# Shaping a minibinder against a DUF4440 protein

The target is a DUF4440 domain-containing protein from Micromonosporaceae, possibly just one domain of it: MTSAAADGLLSEVSALQAAYCRGVDDRDPDLLRAIVADDVEVVGADGVLRTGAEEFVGLFARYWTSAASPVLHLVSNVEVLGDGDPLAVQALFHSVSRTADDQIVQTWGRYRDLVTRAGHGGLVFAAKRISVVHRR

The starting binder has 88 residues: SEEERLARAQARLERIIKGLKELGVKVVKEYKEEIRQINASGFSEEEKEERKRDAKTEVTAWLKFVPRQIKKAKRQLKEVMRRRGLLN

The two are predicted to dock like this:
């Protein structure tokens, strides 16, 4: 893989991660649906496997109804492991939210993702595993 | 044509299975190298053990994920091959 092609791929993967964060933070189910494969597999922080785009979006419906304020997700340290199909992608995340009783909750964790090209040519998640490292 | 679509689907699934197997090998190889680097470091023994626990957690997470994806791809491949056999 050329250096320019590798830079382009990392840029695309980073944009995909940003779209995920934006979809969650802005409570945008159509965006979230657009960035996953129809048969996506997700393991959330609860360790429960969910399959399918609607199960993926549904993961956040409960989350959105329980939060007193918007969550802010930051993603960093995005790494692409290899150049095959699917791409293995890992990243760190940090999220900040405020509870109904005005307490700040922070979560630090990791994304471990499989990413592939959709039929329209853009990248989508084929699988996403979310792990919490710290929570305060 | 349907045959052409099935041929492309088969080729894609074969590539995905190969890629997932290579990923499994790669994550184990990277884990072993990280352990070697931790052992050779100047960190305290306590810090070395903490870093080794973290490394093991990382590789274990990937090794839970990869076999599931391989099994899924193999089921899909078997179905595509079955449908191609019906056309021939």
């Amino acid at each position: 893989m050329t250096s320019a092609a590798a830079d382009g791929l990392l840029s695309e993967v980073s944009a995909l991660q940003a779209a995920y964060c934006r979809g969650v933070d802005d409570r945008d189910p159509d965006l979230l649906r657009a960035i996953v494969a129809d048969d996506v597999e997700v393991v959330g922080a609860d360790g429960v496997l969910r399959t399918g785009a609607e199960e993926f979006v549904g993961l956040f419906a409960r989350y959105w109804t329980s939060a007193a304020s918007p969550v802010l997700h930051l993603v960093s340290n995005v790494e692409v492991l290899g150049d095959g199909d699917p791409l293995a992608v890992q990243a760190l995340f940090h999220s900040v939210s405020r509870t109904a009783d005005d307490q700040i909750v922070q979560t630090w964790g990791r994304y471990r993702d499989l990413v592939t090209r959709a039929g329209h040519g853009g990248l989508v998640f084929a699988a996403k595993r979310i792990s919490v490292v710290h929570r305060r | 044509s349907e045959e052409e679509r099935l041929a492309r689907a088969q080729a894609r699934l074969e590539r995905i299975i190969k890629g997932l197997k290579e990923l499994g090998v790669k994550v184990v190889k990277e884990y072993k190298e990280e352990i070697r680097q931790i052992n050779a470091s100047g960190f305290s023994e306590e810090e070395k053990e903490e870093r080794k626990r973290d490394a093991k957690t990382e590789v274990t997470a990937w090794l839970k994920f990869v076999p599931r994806q391989i099994k899924k791809a193999k089921r899909q491949l078997k179905e595509v091959m079955r449908r191609r056999g019906l056309l021939n």

The target site spans strands carrying Glu41, Leu81, Ala88, Arg110, Arg112, Leu114, Thr116, Ala127 and Arg129, plus loops carrying Asp39, Asp85 and Pro86. The binder's first helix supplies positions 12–27, and its second supplies 58–76.

All structures, and all verdicts on whether binding rises, falls or holds, are computed rather than measured. Each variant is compared with the parent, the best design so far. Swaps are always in the binder, and the residues they contact are the target's.

## 1. R15Y+W62E

Problem: Arg15 forms a salt bridge with Asp85. Trp62 rests against Leu81, Ala88, Val89 and Arg112 and hydrogen-bonds to Gln90. What do these swaps do?

Solution: Computed binding drops sharply, and no reliable complex emerges. Burying a charge in place of tryptophan is probably costly, though losing the bridge may contribute.

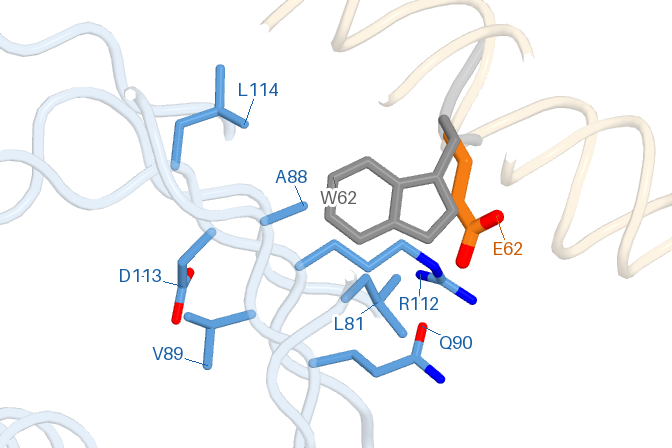
W62E overlaid on the parent's pose near Leu81, Ala88 and Arg112, with the old side chain gray, the new orange and target residues blue. Here and below, any dashes link polar atoms that lie close in one sampled model; the text counts only contacts that most of the models share.

## 2. K26L+F65E

Problem: Lys26 touches Leu81, while Phe65 lies against Ala127 and Arg129. How does this variant compare?

Solution: It is a far poorer predicted binder, with no dependable placement. Glutamate may suit the partly nonpolar patch around Ala127 badly, but neither swap is isolated.

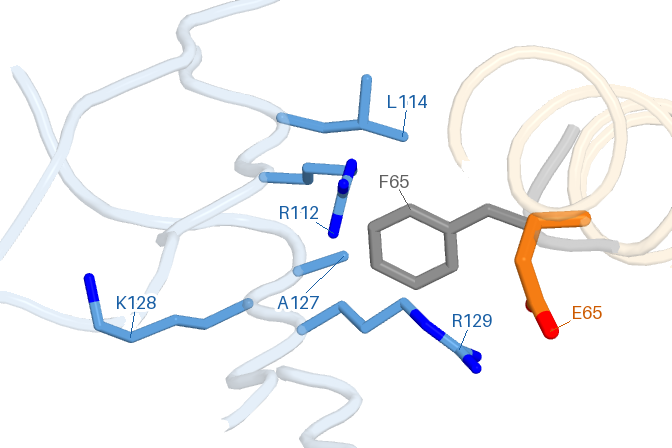
F65E overlaid on the parent's pose near Ala127 and Arg129.

## 3. R12L

Problem: Arg12 hydrogen-bonds to Thr116. What happens with leucine?

Solution: The modelled interaction gets much weaker, and the docking is uncertain. Leucine cannot make that bond, but this alone hardly explains so large a drop.

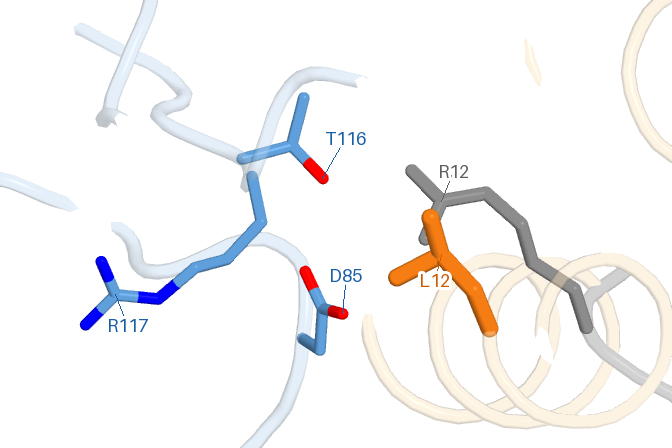
R12L near Asp85, Thr116 and Arg117.

## 4. K64E

Problem: Lys64 sits near Arg129, another positive residue. What does reversing its charge do?

Solution: Computed binding goes up, making this the parent. Glu64 forms a salt bridge with Arg129, so the gain probably comes from turning repulsion into attraction.

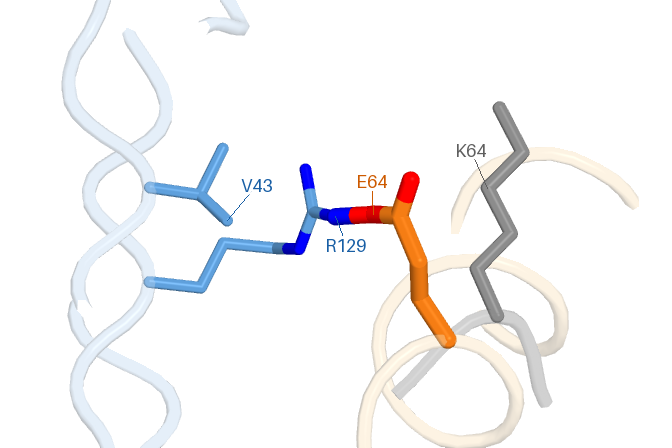
K64E near Val43 and Arg129.

## 5. R12E+F65L

Problem: In this parent, Arg12 bridges to Asp85 and hydrogen-bonds to Thr116 and the Arg117 backbone. Phe65 contacts Val43, Ala127, Lys128 and Arg129. What follows from replacing both?

Solution: Predicted binding is about level, so the parent stays. Glu12 only grazes Arg117, and Leu65 merely brushes Arg112, Leu114, Ala127 and Arg129. Arg12's bonds appear dispensable here, leaving the R12L result unexplained.

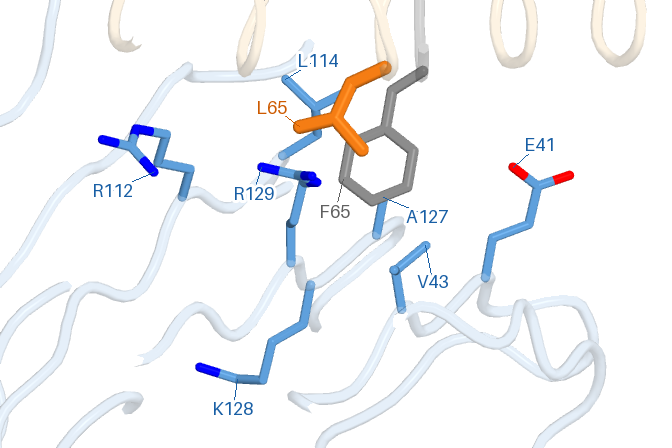
F65L near Leu114, Ala127 and Arg129.

## 6. I16F+L23I

Problem: Ile16 lies against Asp85 and Pro86, and Leu23 against Ala88. How do different hydrophobic shapes fare?

Solution: The variant is superior by the score and becomes the parent. Phe16 additionally reaches Thr116, and Ile23 adds Pro86. Elsewhere, Leu20 meets Leu114, Lys26 meets Leu81 and Lys72 bridges to Glu41, while Arg12 loses its hydrogen bonds. Fuller packing around the Pro86 loop plausibly helps.

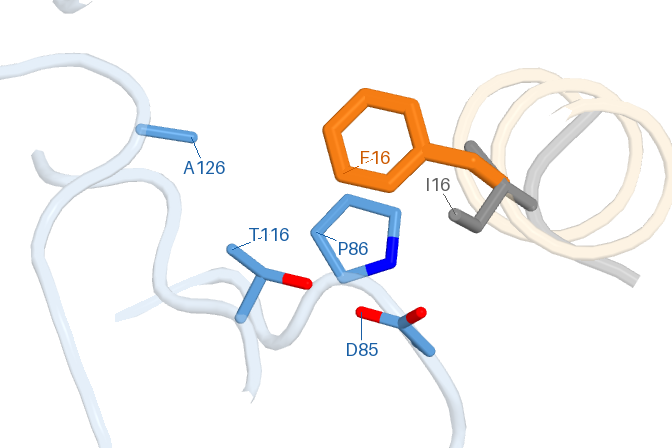
I16F near Asp85, Pro86 and Thr116.

## 7. F16R+Q76E

Problem: Phe16 covers Asp85, Pro86 and Thr116, and Gln76 hydrogen-bonds to Asp39. What if both become charged?

Solution: Computed binding hardly moves, and the parent is kept. Arg16 bridges to Asp85 and hydrogen-bonds to Thr116, while Glu76 brings negative charge near Asp39. Gains and losses may cancel.

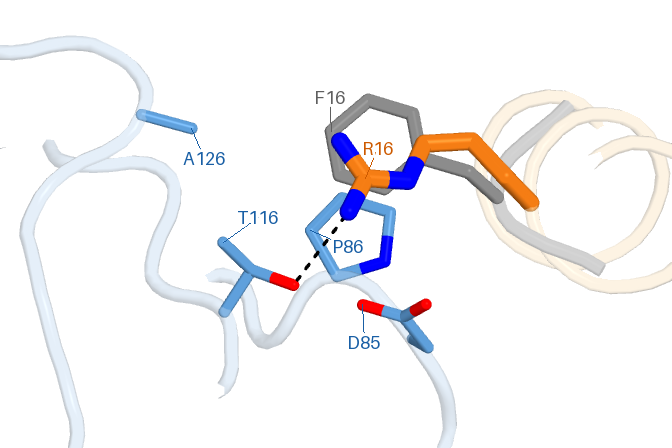
F16R near Asp85, Pro86 and Thr116.

## 8. K26R+F65H

Problem: Lys26 touches Leu81, and Phe65 contacts Leu114, Ala127, Lys128 and Arg129. How does this pair perform?

Solution: The modelled interaction gets stronger, giving a new parent. Arg26 still touches Leu81. His65 keeps the ring's contacts and adds a hydrogen bond to the Arg112 backbone. That bond is a plausible cause, although Arg26 may share the credit.

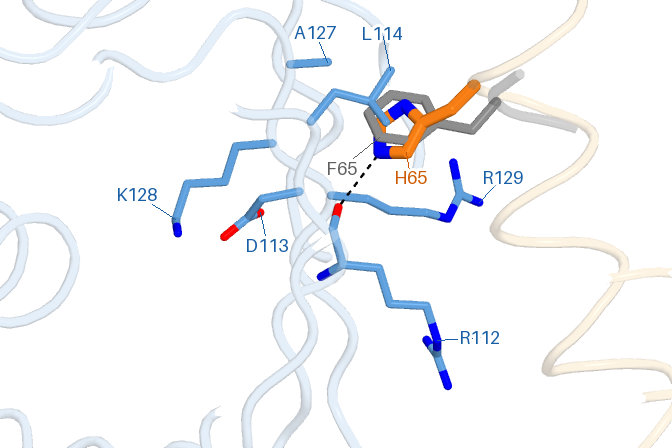
F65H near Arg112, Leu114 and Ala127.

## 9. I23V+K72L

Problem: Ile23 rests against Pro86 and Ala88. Lys72 bridges to Asp39 and Glu41 and hydrogen-bonds to the Asp39 backbone. What do valine and leucine do?

Solution: The variant is far inferior by the score. Val23 loses Pro86, and Leu72 touches Asp39 without any polar bonds. Leaving the acidic patch without its lysine is a likely cost, perhaps compounded by thinner packing.

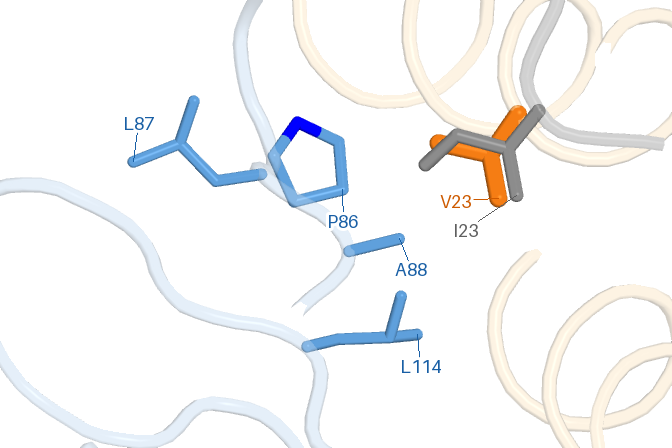
I23V near Pro86 and Ala88.

## 10. V27A+A61I

Problem: Val27 has no consistent target contact, and Ala61 touches Arg112. What if one shrinks and the other grows?

Solution: This is a better predicted binder and becomes the parent. Ala27 still has no regular partner, while Ile61 lies against both Arg112 and Arg129. Packing along the arginines' hydrocarbon stems may outweigh the loss of Glu64's bridge and of Trp62's contacts with Leu81 and Val89. An indirect effect of Ala27 remains possible.

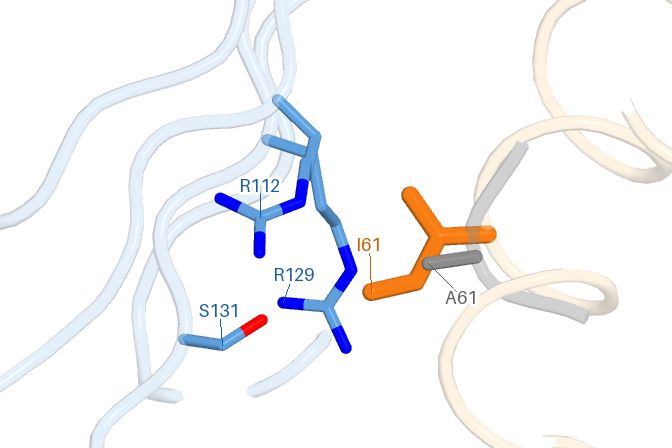
A61I near Arg112, Arg129 and Ser131.

## 11. F16L+Q76F

Problem: Phe16 contacts Asp85, Pro86 and Thr116, and Gln76 hydrogen-bonds to Asp39. What comes of these swaps?

Solution: Computed binding falls steeply, with no trustworthy arrangement of the chains. Leucine has less reach, and phenylalanine cannot bond to Asp39 as glutamine does; either could matter.

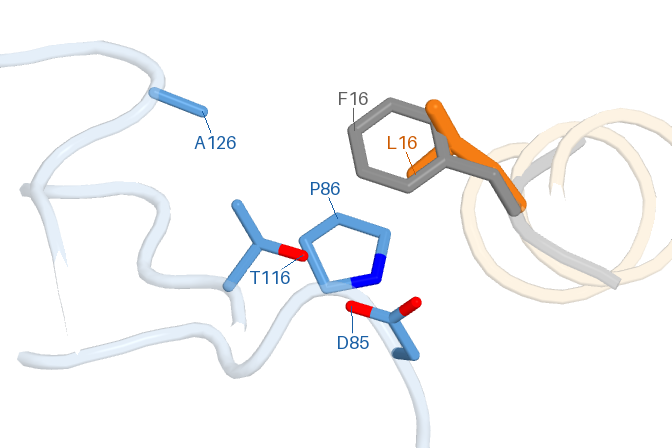
F16L overlaid on the parent's pose near Pro86 and Thr116.

## 12. F16I

Problem: Phe16 spans Asp85, Pro86 and Thr116. What does restoring isoleucine alone do?

Solution: The modelled interaction gets weaker. Ile16 keeps Asp85 and Pro86 but misses Thr116. Arg12 regains its bond to Thr116 and Trp62 its contact with Leu81, while Lys72 loses Glu41. Reaching Thr116 from position 16, as phenylalanine and arginine both do, seems useful.

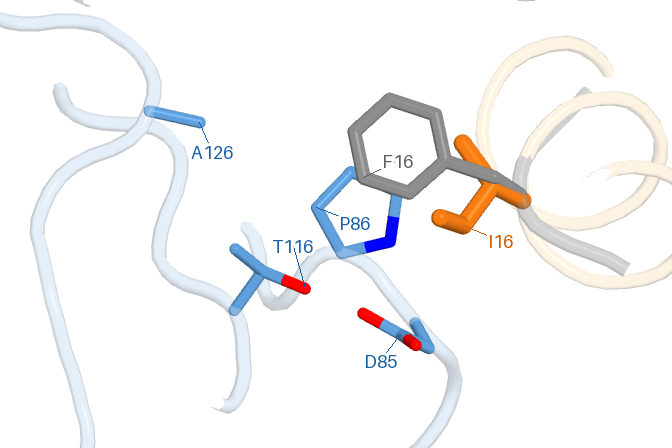
F16I near Asp85, Pro86 and Thr116.

## 13. R26E+E58K

Problem: Arg26 touches Leu81, and Glu58 bridges to Arg110 and Arg112. What if both charges flip?

Solution: The variant is a much poorer predicted binder and cannot be placed reliably. Lys58 would face positive arginines, a likely repulsion, though Glu26 may also hurt.

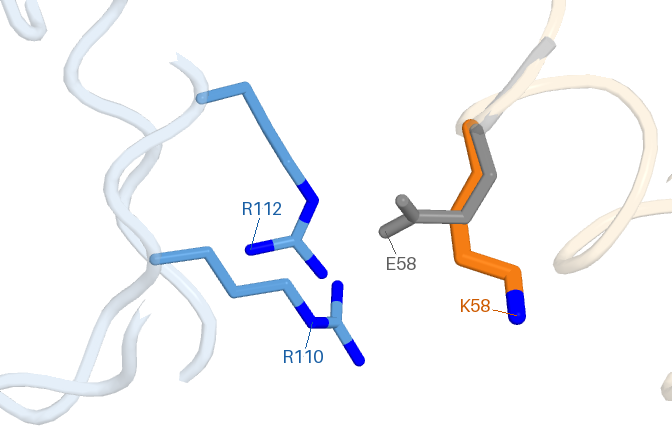
E58K overlaid on the parent's pose near Arg110 and Arg112.

## 14. R26L+K72E

Problem: Arg26 lies against Leu81, while Lys72 pairs with Asp39 and Glu41. How does this combination fare?

Solution: Computed binding goes far down, leaving the binding mode uncertain. Glu72 would probably repel both acids. Leu26 has now appeared twice in much poorer variants, but never alone.

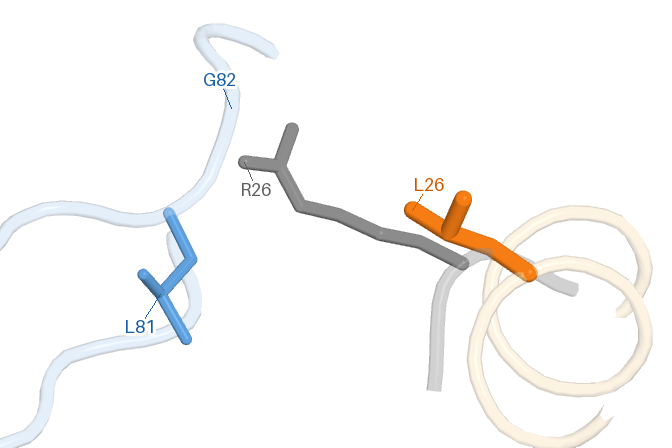
R26L overlaid on the parent's pose near Leu81 and Gly82.

## 15. L20A+H65F

Problem: Leu20 touches Pro86. His65 contacts Leu114 and Ala127 and hydrogen-bonds to the Arg112 backbone. What changes with alanine and phenylalanine?

Solution: The modelled interaction becomes much weaker. Ala20 still touches Pro86, and Phe65 contacts Leu114, Ala127 and Arg129 but lacks the backbone bond. Since earlier parents accommodated Phe65, lost bulk at position 20 may contribute too.

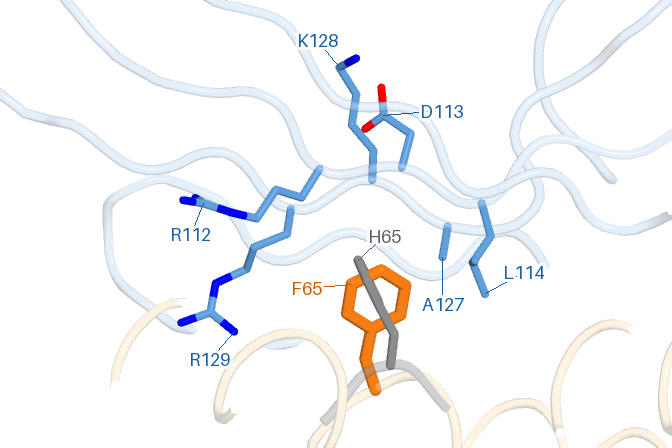
H65F near Arg112, Leu114 and Ala127.

## 16. R15V+I23R

Problem: Arg15 now only skims Asp85, while Ile23 sits against Pro86 and Ala88. What do these swaps bring?

Solution: By the score the variant is greatly inferior, and no convincing complex forms. Arginine is probably too long and polar for the spot by Ala88, although Val15 is not cleared.

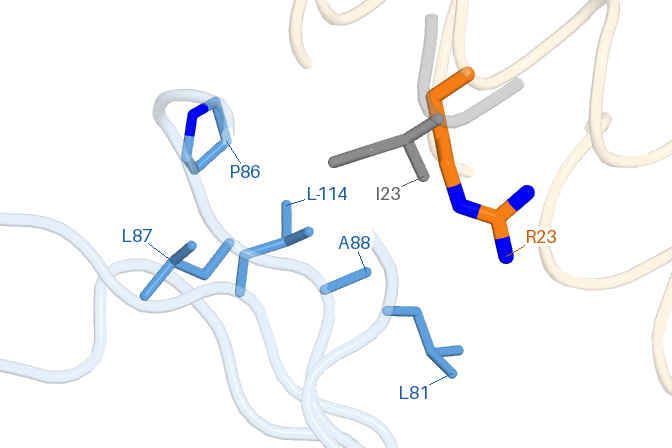
I23R overlaid on the parent's pose near Pro86 and Ala88.

## What this target wants

The best design is variant 10, carrying I16F+L23I+K26R+V27A+A61I+K64E+F65H. It is a far better predicted binder than the start, with a confidently modelled interface: SEEERLARAQARLERFIKGLKEIGVRAVKEYKEEIRQINASGFSEEEKEERKRDAKTEVTIWLEHVPRQIKKAKRQLKEVMRRRGLLN

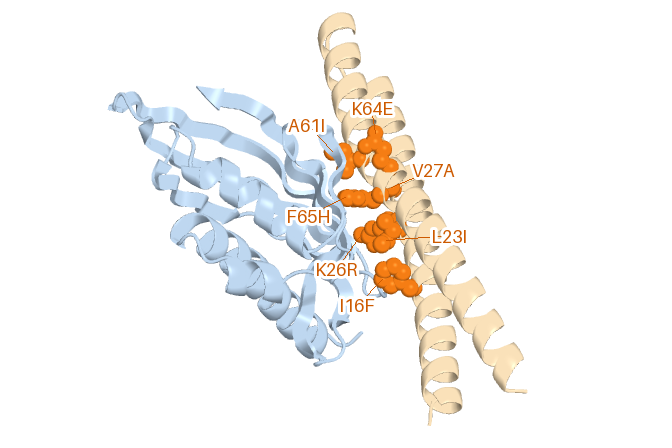
The final complex, with the target pale blue, the binder pale orange and side chains that differ from the start as orange spheres.

On the binder's first helix, the predictions favor a long side chain at 16 that reaches the target's Thr116, with phenylalanine beating isoleucine. Hydrophobic Leu20 and Ile23 cover the target's Pro86 and Ala88, and Arg26 lies along its Leu81.

On the second helix, they favor a large aromatic, Trp62, over the target's Ala88 and Leu114, a hydrophobic Ile61 against its arginines, and a ring that can hydrogen-bond to its backbone, His65. Charges should be complementary. The binder's Glu58 faces Arg110 and Arg112, and glutamate is preferred to lysine at 64, although its bridge does not persist. The binder's Arg68, Gln69, Lys72 and Gln76 offer positive charges or hydrogen bonds to acidic Asp39 and Glu41.

The predictions argue against charges at 23 or 62, glutamate at 65, lysine at 58, removing Lys72, shrinking 20 or 23, and leucine at 12. Most of these warnings come from paired swaps, so individual blame remains an inference.